The target was a YwqK family antitoxin from a toxin-antitoxin system of Helicobacter bilis, or possibly one domain of that protein. Its binding site combined a hydrophobic patch with charged side chains and loops whose backbone was open to hydrogen bonding.

Target sequence: MLLKSVLMGFLSFSILHADTLKECKTEADKISGCVVKEYDENGKLMAEIPYLNDLFHGDMKYYTEDKKLLALVKAENGKIISSKCFDDKVLTDKDLTEIRREDINIEQEINYLKEICLSNDSK

The starting design was a 74-residue minibinder: MILEEFEVDRFVVRVERENGQLYVTIYRDGERIKRLSARGRSREELRYRLDRMLAGLPSLEIRQEIRSFVLANA

A model of the two together, with the target as the first chain:
């Protein structure tokens, strides 16, 4: 009877139940896998940016100020695979051009996502 | 002053220093399509925006090389 088998199961269980990576503390963490968490000036979570191999990898999540998911951007090996609002509305090429501008910061990017994703599409 | 150029497929990425400021410019088929300035940005802000900018380029190895070069010179 091996108590170590039960411990092994618990470690696997933790991985299966959570897709939460550790928060990035160092640049080296971005190689092994971690999530950068971005906060606004009021301390509210704005975005979670996952890294692996020092590249965007996984679900980049953007939040409203009341902590609801605003948009999801999937990345793989530093490439953006898809970008959509929380309700699966796919961003147009015009929308993507605006959020990919090099002259904005992440807070401004999120403000554009709010305009896109929280606006009334029927208009 | 041009510090380095990277060619990948139809893209050229030029890293320049002008008046002490670092710039990264992407050309596609010879046309400038993006230009990133390091002015007024923290290292983490520059990294995020640079990674967003480079995400559109082919070749994982070239993207990593460009990012490393830019951050080393920022």
């Amino acid at each position: 009877m091996l108590l170590k088998s039960v411990l092994m199961g618990f470690l696997s269980f933790s991985i299966l139940h959570a897709d939460t990576l550790k928060e990035c503390k160092t640049e080296a963490d971005k190689i092994s896998g971690c999530v950068v968490k971005e906060y606004d000036e009021n301390g509210k979570l704005m975005a979670e940016i996952p890294y692996l191999n020092d590249l965007f990898h996984g679900d980049m999540k953007y939040y409203t100020e009341d902590k609801k998911l605003l948009a999801l951007v999937k990345a793989e090996n530093g490439k953006i695979i898809s970008s959509k609002c929380f309700d699966d509305k796919v961003l147009t090429d015009k929308d993507l051009t605006e959020i990919r501008r090099e002259d904005i910061n992440i807070e401004q990017e999120i403000n554009y996502l709010k305009e896109i994703c929280l606006s009334n599409d029927s208009k | 002053m041009i510090l380095e150029e990277f060619e990948v497929d139809r893209f050229v990425v030029r890293v320049e220093r002008e008046n002490g400021q670092l710039y990264v410019t992407i050309y596609r088929d010879g046309e400038r399509i993006k230009r990133l300035s390091a002015r007024g940005r923290s290292r983490e802000e520059l990294r995020y925006r640079l990674d967003r900018m480079l995400a559109g380029l082919p070749s994982l190895e070239i993207r990593q090389e460009i990012r490393s070069f830019v951050l080393a010179n920022a």

The binder's fourth strand and the following loop met the target loop around Glu102. Its first helix lay across the target's Phe56 and Glu109, and its second helix approached the target's Asp54 and Leu55. Nothing was tested at the bench; all structures and effects on binding are a model's predictions.

## Variant 1: Q64I

Q64I in the binder was predicted to leave binding as it was. Gln64, in the second helix, rested against the target's Leu55, and isoleucine did the same. A more hydrophobic side chain brought no new partner, and the starting design remained the current lead.

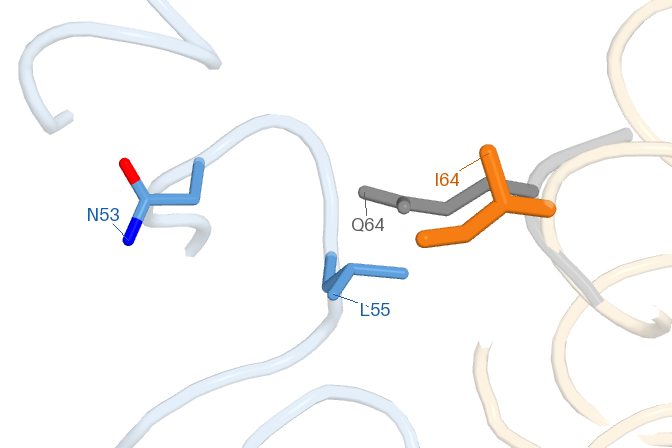
Q64I beside the target's Asn53 and Leu55, with the old side chain in gray, the new one in orange and target residues in blue. Dashes in these pictures mark polar contacts in a single prediction; the text follows the consensus of the predictions, so the two can differ.

## Variant 2: R41A

With R41A, the binder was expected to grip the target worse. From its loop, Arg41 had donated hydrogen bonds to the backbone of the target's Glu102 and Ile104. Alanine's side chain cannot do this, and the variant could not be placed reliably on the target. Arg41 stayed.

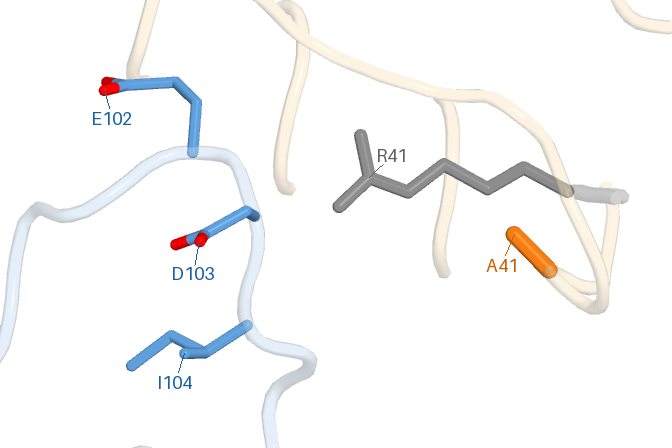
R41A near the target's Glu102, Asp103 and Ile104.

## Variant 3: R41E

The R41E variant was computed to be a looser binder than the current lead. Glutamate held no lasting contact. The binder's Arg49 also traded a backbone bond from the target's Arg101 to Glu102 and lost its salt bridge to Glu109. Together with the alanine result, this suggested that the acidic target loop needed a long hydrogen-bond donor here. The change was dropped.

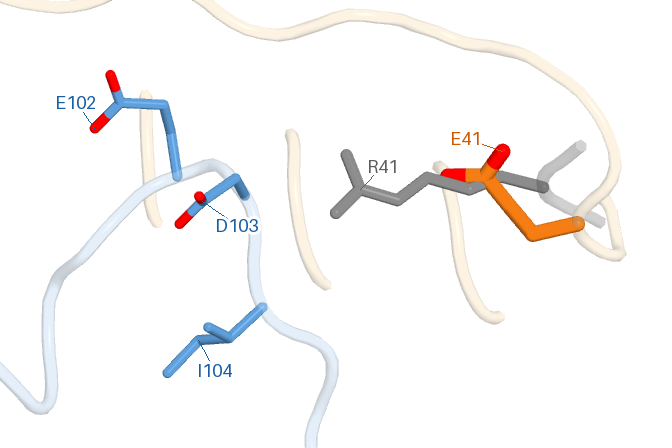
R41E near the target's Glu102, Asp103 and Ile104.

## Variant 4: R35K, R41E, A55M and L60Y

Together, R35K, R41E, A55M and L60Y were predicted to weaken binding. Previously, the binder's Arg35 had made a backbone hydrogen bond to the target's Glu102, Ala55 had grazed target residues 78 to 80, and Leu60 had touched the target's Leu55. No dependable pose emerged afterwards. R41E had been unfavorable alone, so the other changes could not be judged. None was kept.

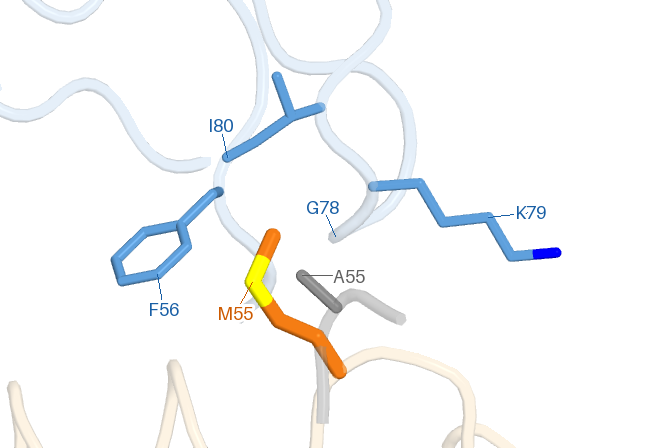
A55M near the target's Phe56, Gly78, Lys79 and Ile80.

## Variant 5: R52M

With R52M, the modelled grip on the target was far better. Arg52, in the first helix, had leaned on the target's Phe56 and formed a salt bridge with Glu109. Methionine gave up that bridge but nestled against Phe56, Ile99 and Arg100, and its backbone hydrogen-bonded to Arg100. The binder's Lys34 also gained a salt bridge to the target's Glu102.

A flexible, nonpolar side chain probably suited this greasy patch better than a charge, which is costly to strip of water. This variant became the current lead.

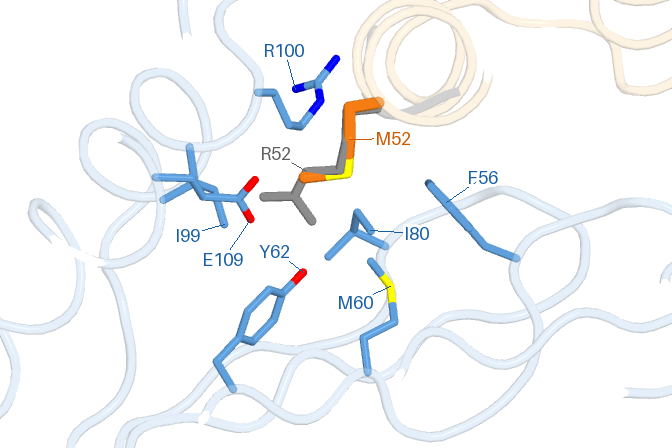
R52M among the target's Phe56, Ile99, Arg100 and Glu109.

## Variant 6: R47V

The R47V variant was predicted to bind on par with the current lead. Arg47, in the first helix, had formed salt bridges with the target's Glu27 and Asp54 while sitting close to the like-charged Lys30. Valine only skimmed the surface, but the binder's Asp51 gained a hydrogen bond to the target's Tyr51. New contacts and relief from repulsion may have offset the lost bridges. Arg47 was retained.

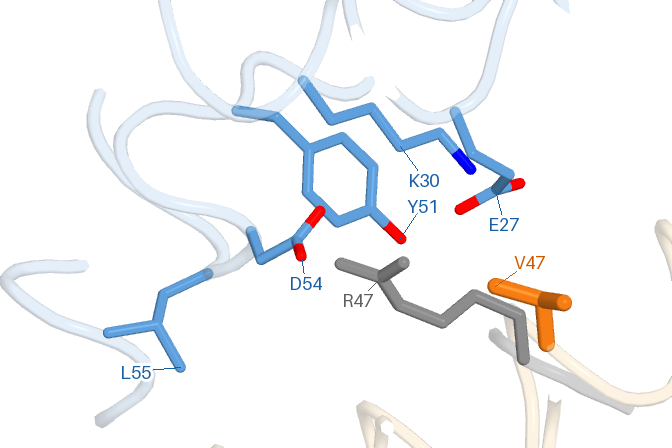
R47V near the target's Glu27, Lys30, Tyr51 and Asp54.

## Variant 7: R67K

R67K in the binder strengthened predicted binding. Lysine, in the second helix, kept arginine's salt bridge and backbone hydrogen bond to the target's Asp54, though it no longer lay against that residue. Elsewhere, the binder's Arg43 gained a salt bridge to the target's Glu27, and the backbone of its Leu57 bonded to the target's Lys79. The benefit may have come from these adjustments, and R67K joined R52M in the current lead.

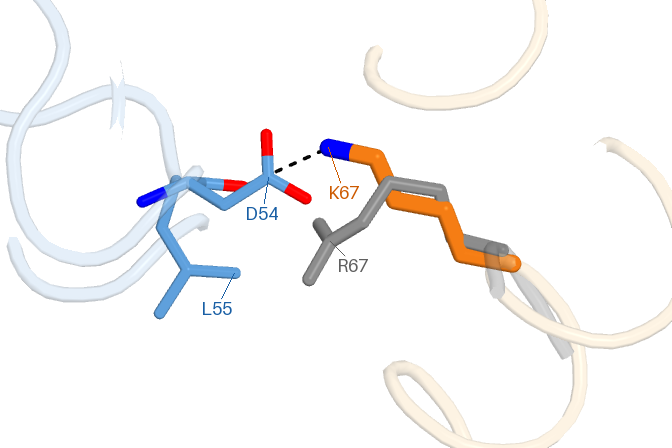
R67K beside the target's Asp54 and Leu55.

## Variant 8: I62V

With I62V, the binder was expected to hold the target about as well as before. Neither side chain at this second-helix position made persistent contact with the target, so removing a methyl group probably mattered little. The change was not adopted.

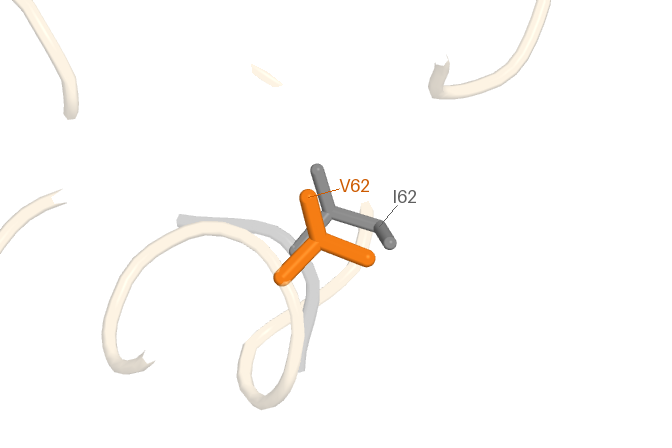
I62V, with no target residue close enough to be drawn.

## Variant 9: E45D

The E45D variant was computed to bind far more loosely than the current lead. Glu45, in the first helix, had no stable target contact, whereas aspartate touched the target's Asn105. However, the binder's Lys34 lost its salt bridge to the target's Glu102, and Met52 lost its backbone bond to the target's Arg100. The shorter side chain may have unsettled this particular arrangement, although the contacts did not fully explain so large a drop. The lead kept Glu45.

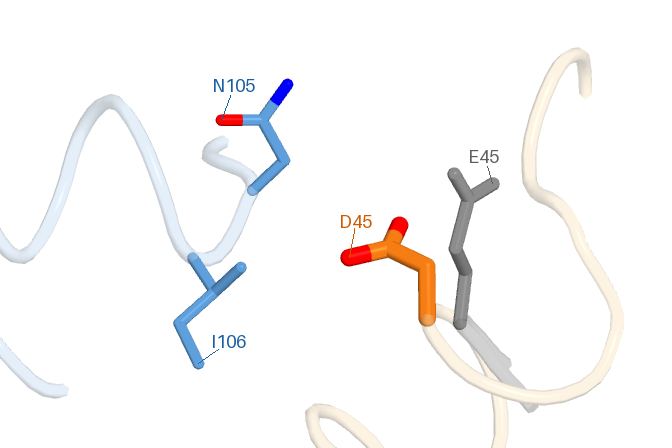
E45D beside the target's Asn105 and Ile106.

## Variant 10: A55S

A55S made essentially no difference to predicted binding. Alanine, in the first helix, had only brushed the target. Serine touched the target's Ile80 and hydrogen-bonded to Arg100, but the binder's Met52 lost its own bond to Arg100. One hydrogen bond seemed to have replaced another, and Ala55 stayed.

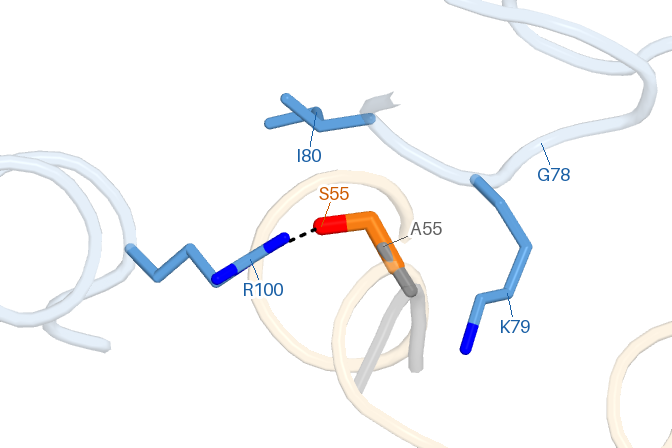
A55S near the target's Lys79, Ile80 and Arg100.

## Variant 11: E44S

With E44S, the binder's modelled grip worsened. Glu44, in the first helix, had formed a salt bridge with the target's Lys30, despite lying near Glu27. Serine made only glancing contact with the target's Glu38, and the bridge from the binder's Arg43 to the target's Glu27 disappeared too. Glutamate apparently supported a network of charges in this pose, and it was retained.

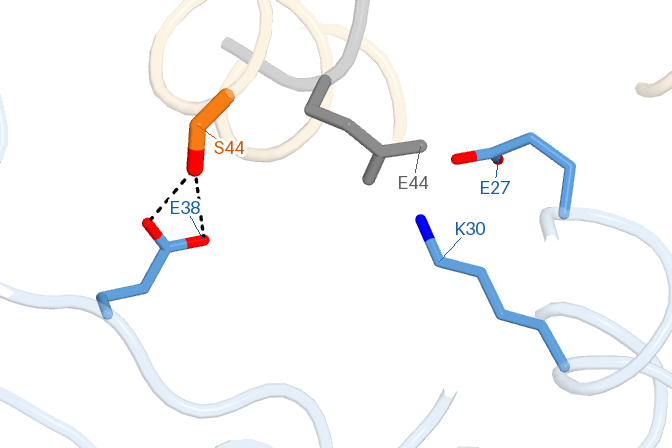
E44S near the target's Glu27, Lys30 and Glu38.

## Variant 12: R47F

The R47F variant was predicted to be looser than the current lead. Phenylalanine gave up arginine's bridges to the target's Glu27 and Asp54 and found no steady partner. The bridges from the binder's Arg43 and Glu44 also vanished. Valine had been tolerated in an earlier lead, so lost charge alone was an incomplete explanation; a bulky ring may have fitted this polar surface poorly. It was discarded.

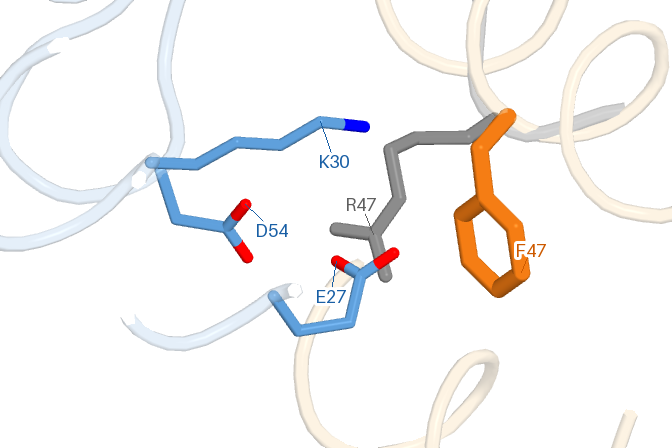
R47F near the target's Glu27, Lys30 and Asp54.

## Variant 13: L71R

L71R in the binder weakened computed binding. Leu71, in the second helix, had not engaged the target, while arginine formed salt bridges with its Glu27 and Asp54. Yet the binder's Arg43 and Arg47 lost their bridges to those same acids, respectively. The new charge probably competed for partners already taken, and Leu71 stayed.

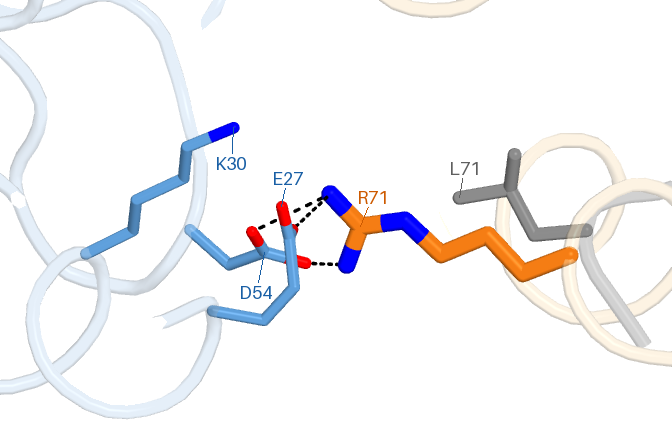
L71R near the target's Glu27, Lys30 and Asp54.

## Variant 14: E44N, Y48K, D51E and R63V

With E44N, Y48K, D51E and R63V, the binder was expected to grip far worse. Tyr48, in the first helix, had sat among the target's Ile49, Phe56 and Ile106, hydrogen-bonding to Tyr62 and Glu109. The binder's Glu44, Asp51 and Arg63 had engaged the target's Lys30, Tyr51 and Asn77, respectively. The variant had no trustworthy pose. Putting lysine into a hydrophobic pocket was a plausible cause, but no change was isolated, and all were dropped.

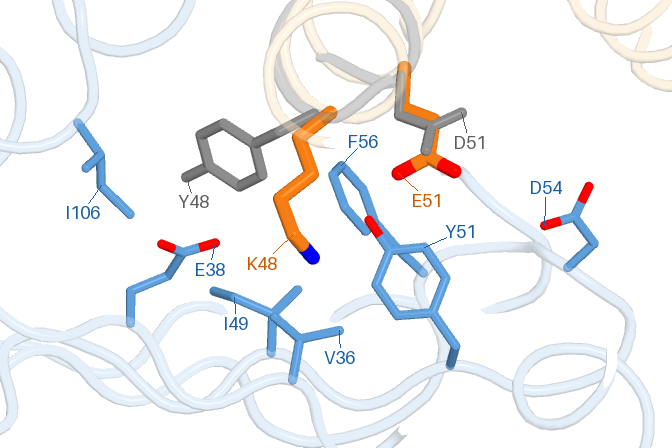
Y48K and D51E laid onto the earlier design's pose, near the target's Ile49, Tyr51, Phe56 and Ile106.

## Variant 15: T25V, E45D, M53I and L60I

The variant combining T25V, E45D, M53I and L60I was predicted to bind more tightly than the current lead. The pose shifted. Ile60, in the second helix, met the target's Ile31 and Asn53, where leucine had met Leu55. Asp45 touched the target's Asn105 and hydrogen-bonded to the Ile106 backbone, while the binder's Arg49 gained bonds to the target backbone at Ile104 and Asn105. Position 25, in the third strand, stayed clear of the target, and position 53, in the first helix, remained peripheral.

E45D had been strongly unfavorable alone, so its effect seemed to depend on its companions or on the new pose. No single change could be credited, and all four entered the current lead.

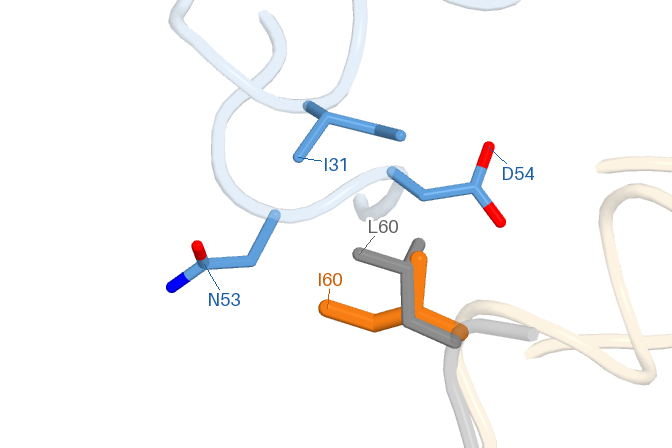
L60I near the target's Ile31, Asn53 and Asp54, with the old binder laid onto the new pose.

## Variant 16: Y48W

Y48W in the binder was predicted to weaken binding. Tryptophan kept tyrosine's hydrophobic neighbors and its hydrogen bond to the target's Glu109, and also reached Met60, but it lost the bond to Tyr62. The pocket appeared to value tyrosine's size and hydroxyl above extra surface, so Tyr48 stayed.

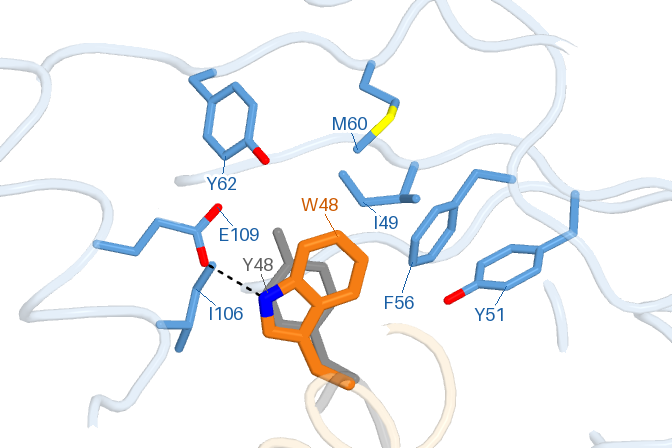
Y48W among the target's Ile49, Phe56, Met60, Tyr62, Ile106 and Glu109.

## Variant 17: I60F

With I60F, the computed grip was far worse. Phenylalanine still touched the target's Ile31 but exchanged Asn53 for Asp54. The binder's Arg63 lost its hold on the target's Asn53 and Leu55, and Gln64 lost its bond to the target's Glu27 backbone. The larger ring may have pushed the second helix out of position, and it was not kept.

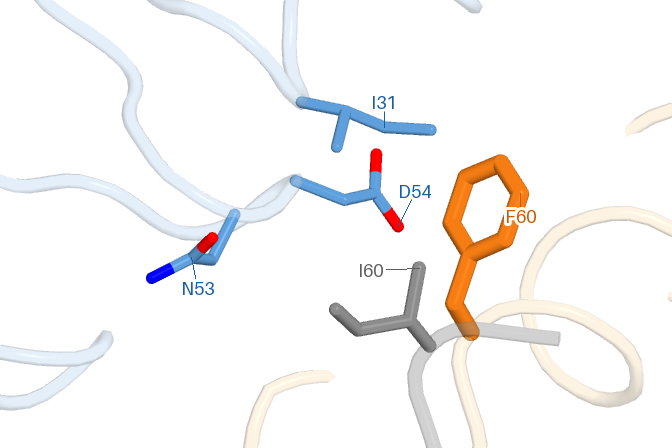
I60F beside the target's Ile31, Asn53 and Asp54.

## The resulting design

The best design overall was variant 15, carrying T25V, E45D, R52M, M53I, L60I and R67K. It was predicted to bind far better than the start, with a confidently modelled interface.

Final sequence: MILEEFEVDRFVVRVERENGQLYVVIYRDGERIKRLSARGRSREDLRYRLDMILAGLPSIEIRQEIKSFVLANA

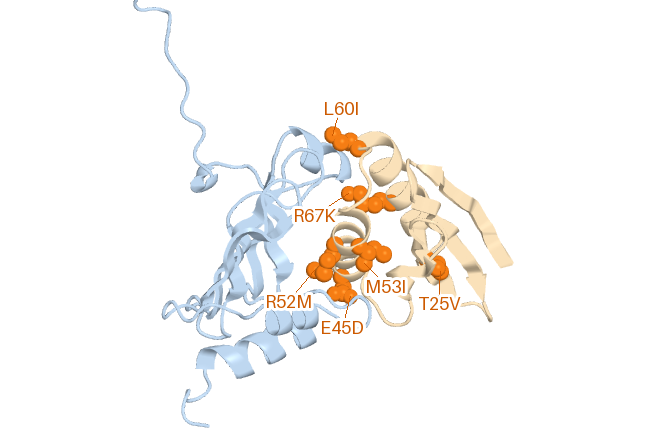
The final complex, with the target in pale blue, the binder in pale orange and side chains that differ from the start as orange spheres.

## What this target wants

The predictions favored a hydrophobic center around the target's Phe56, with tyrosine at binder position 48 to add hydrogen bonds and flexible, nonpolar methionine at 52. They also favored a long donor, arginine, at 41 for the backbone of the target's Glu102 loop. The binder's Arg49 bound that loop too, though it was never varied.

At the charged edge, the predictions favored lysine at binder position 67, facing the target's Asp54, and glutamate over serine at 44. Compact isoleucine suited position 60 in the final pose, while aspartate at 45 was favored only with its accompanying changes.

The predictions argued against removing Arg41, placing phenylalanine at 47 or 60 or tryptophan at 48, and adding a positive charge where the target's acids already had partners. A new contact was best judged alongside those it displaced.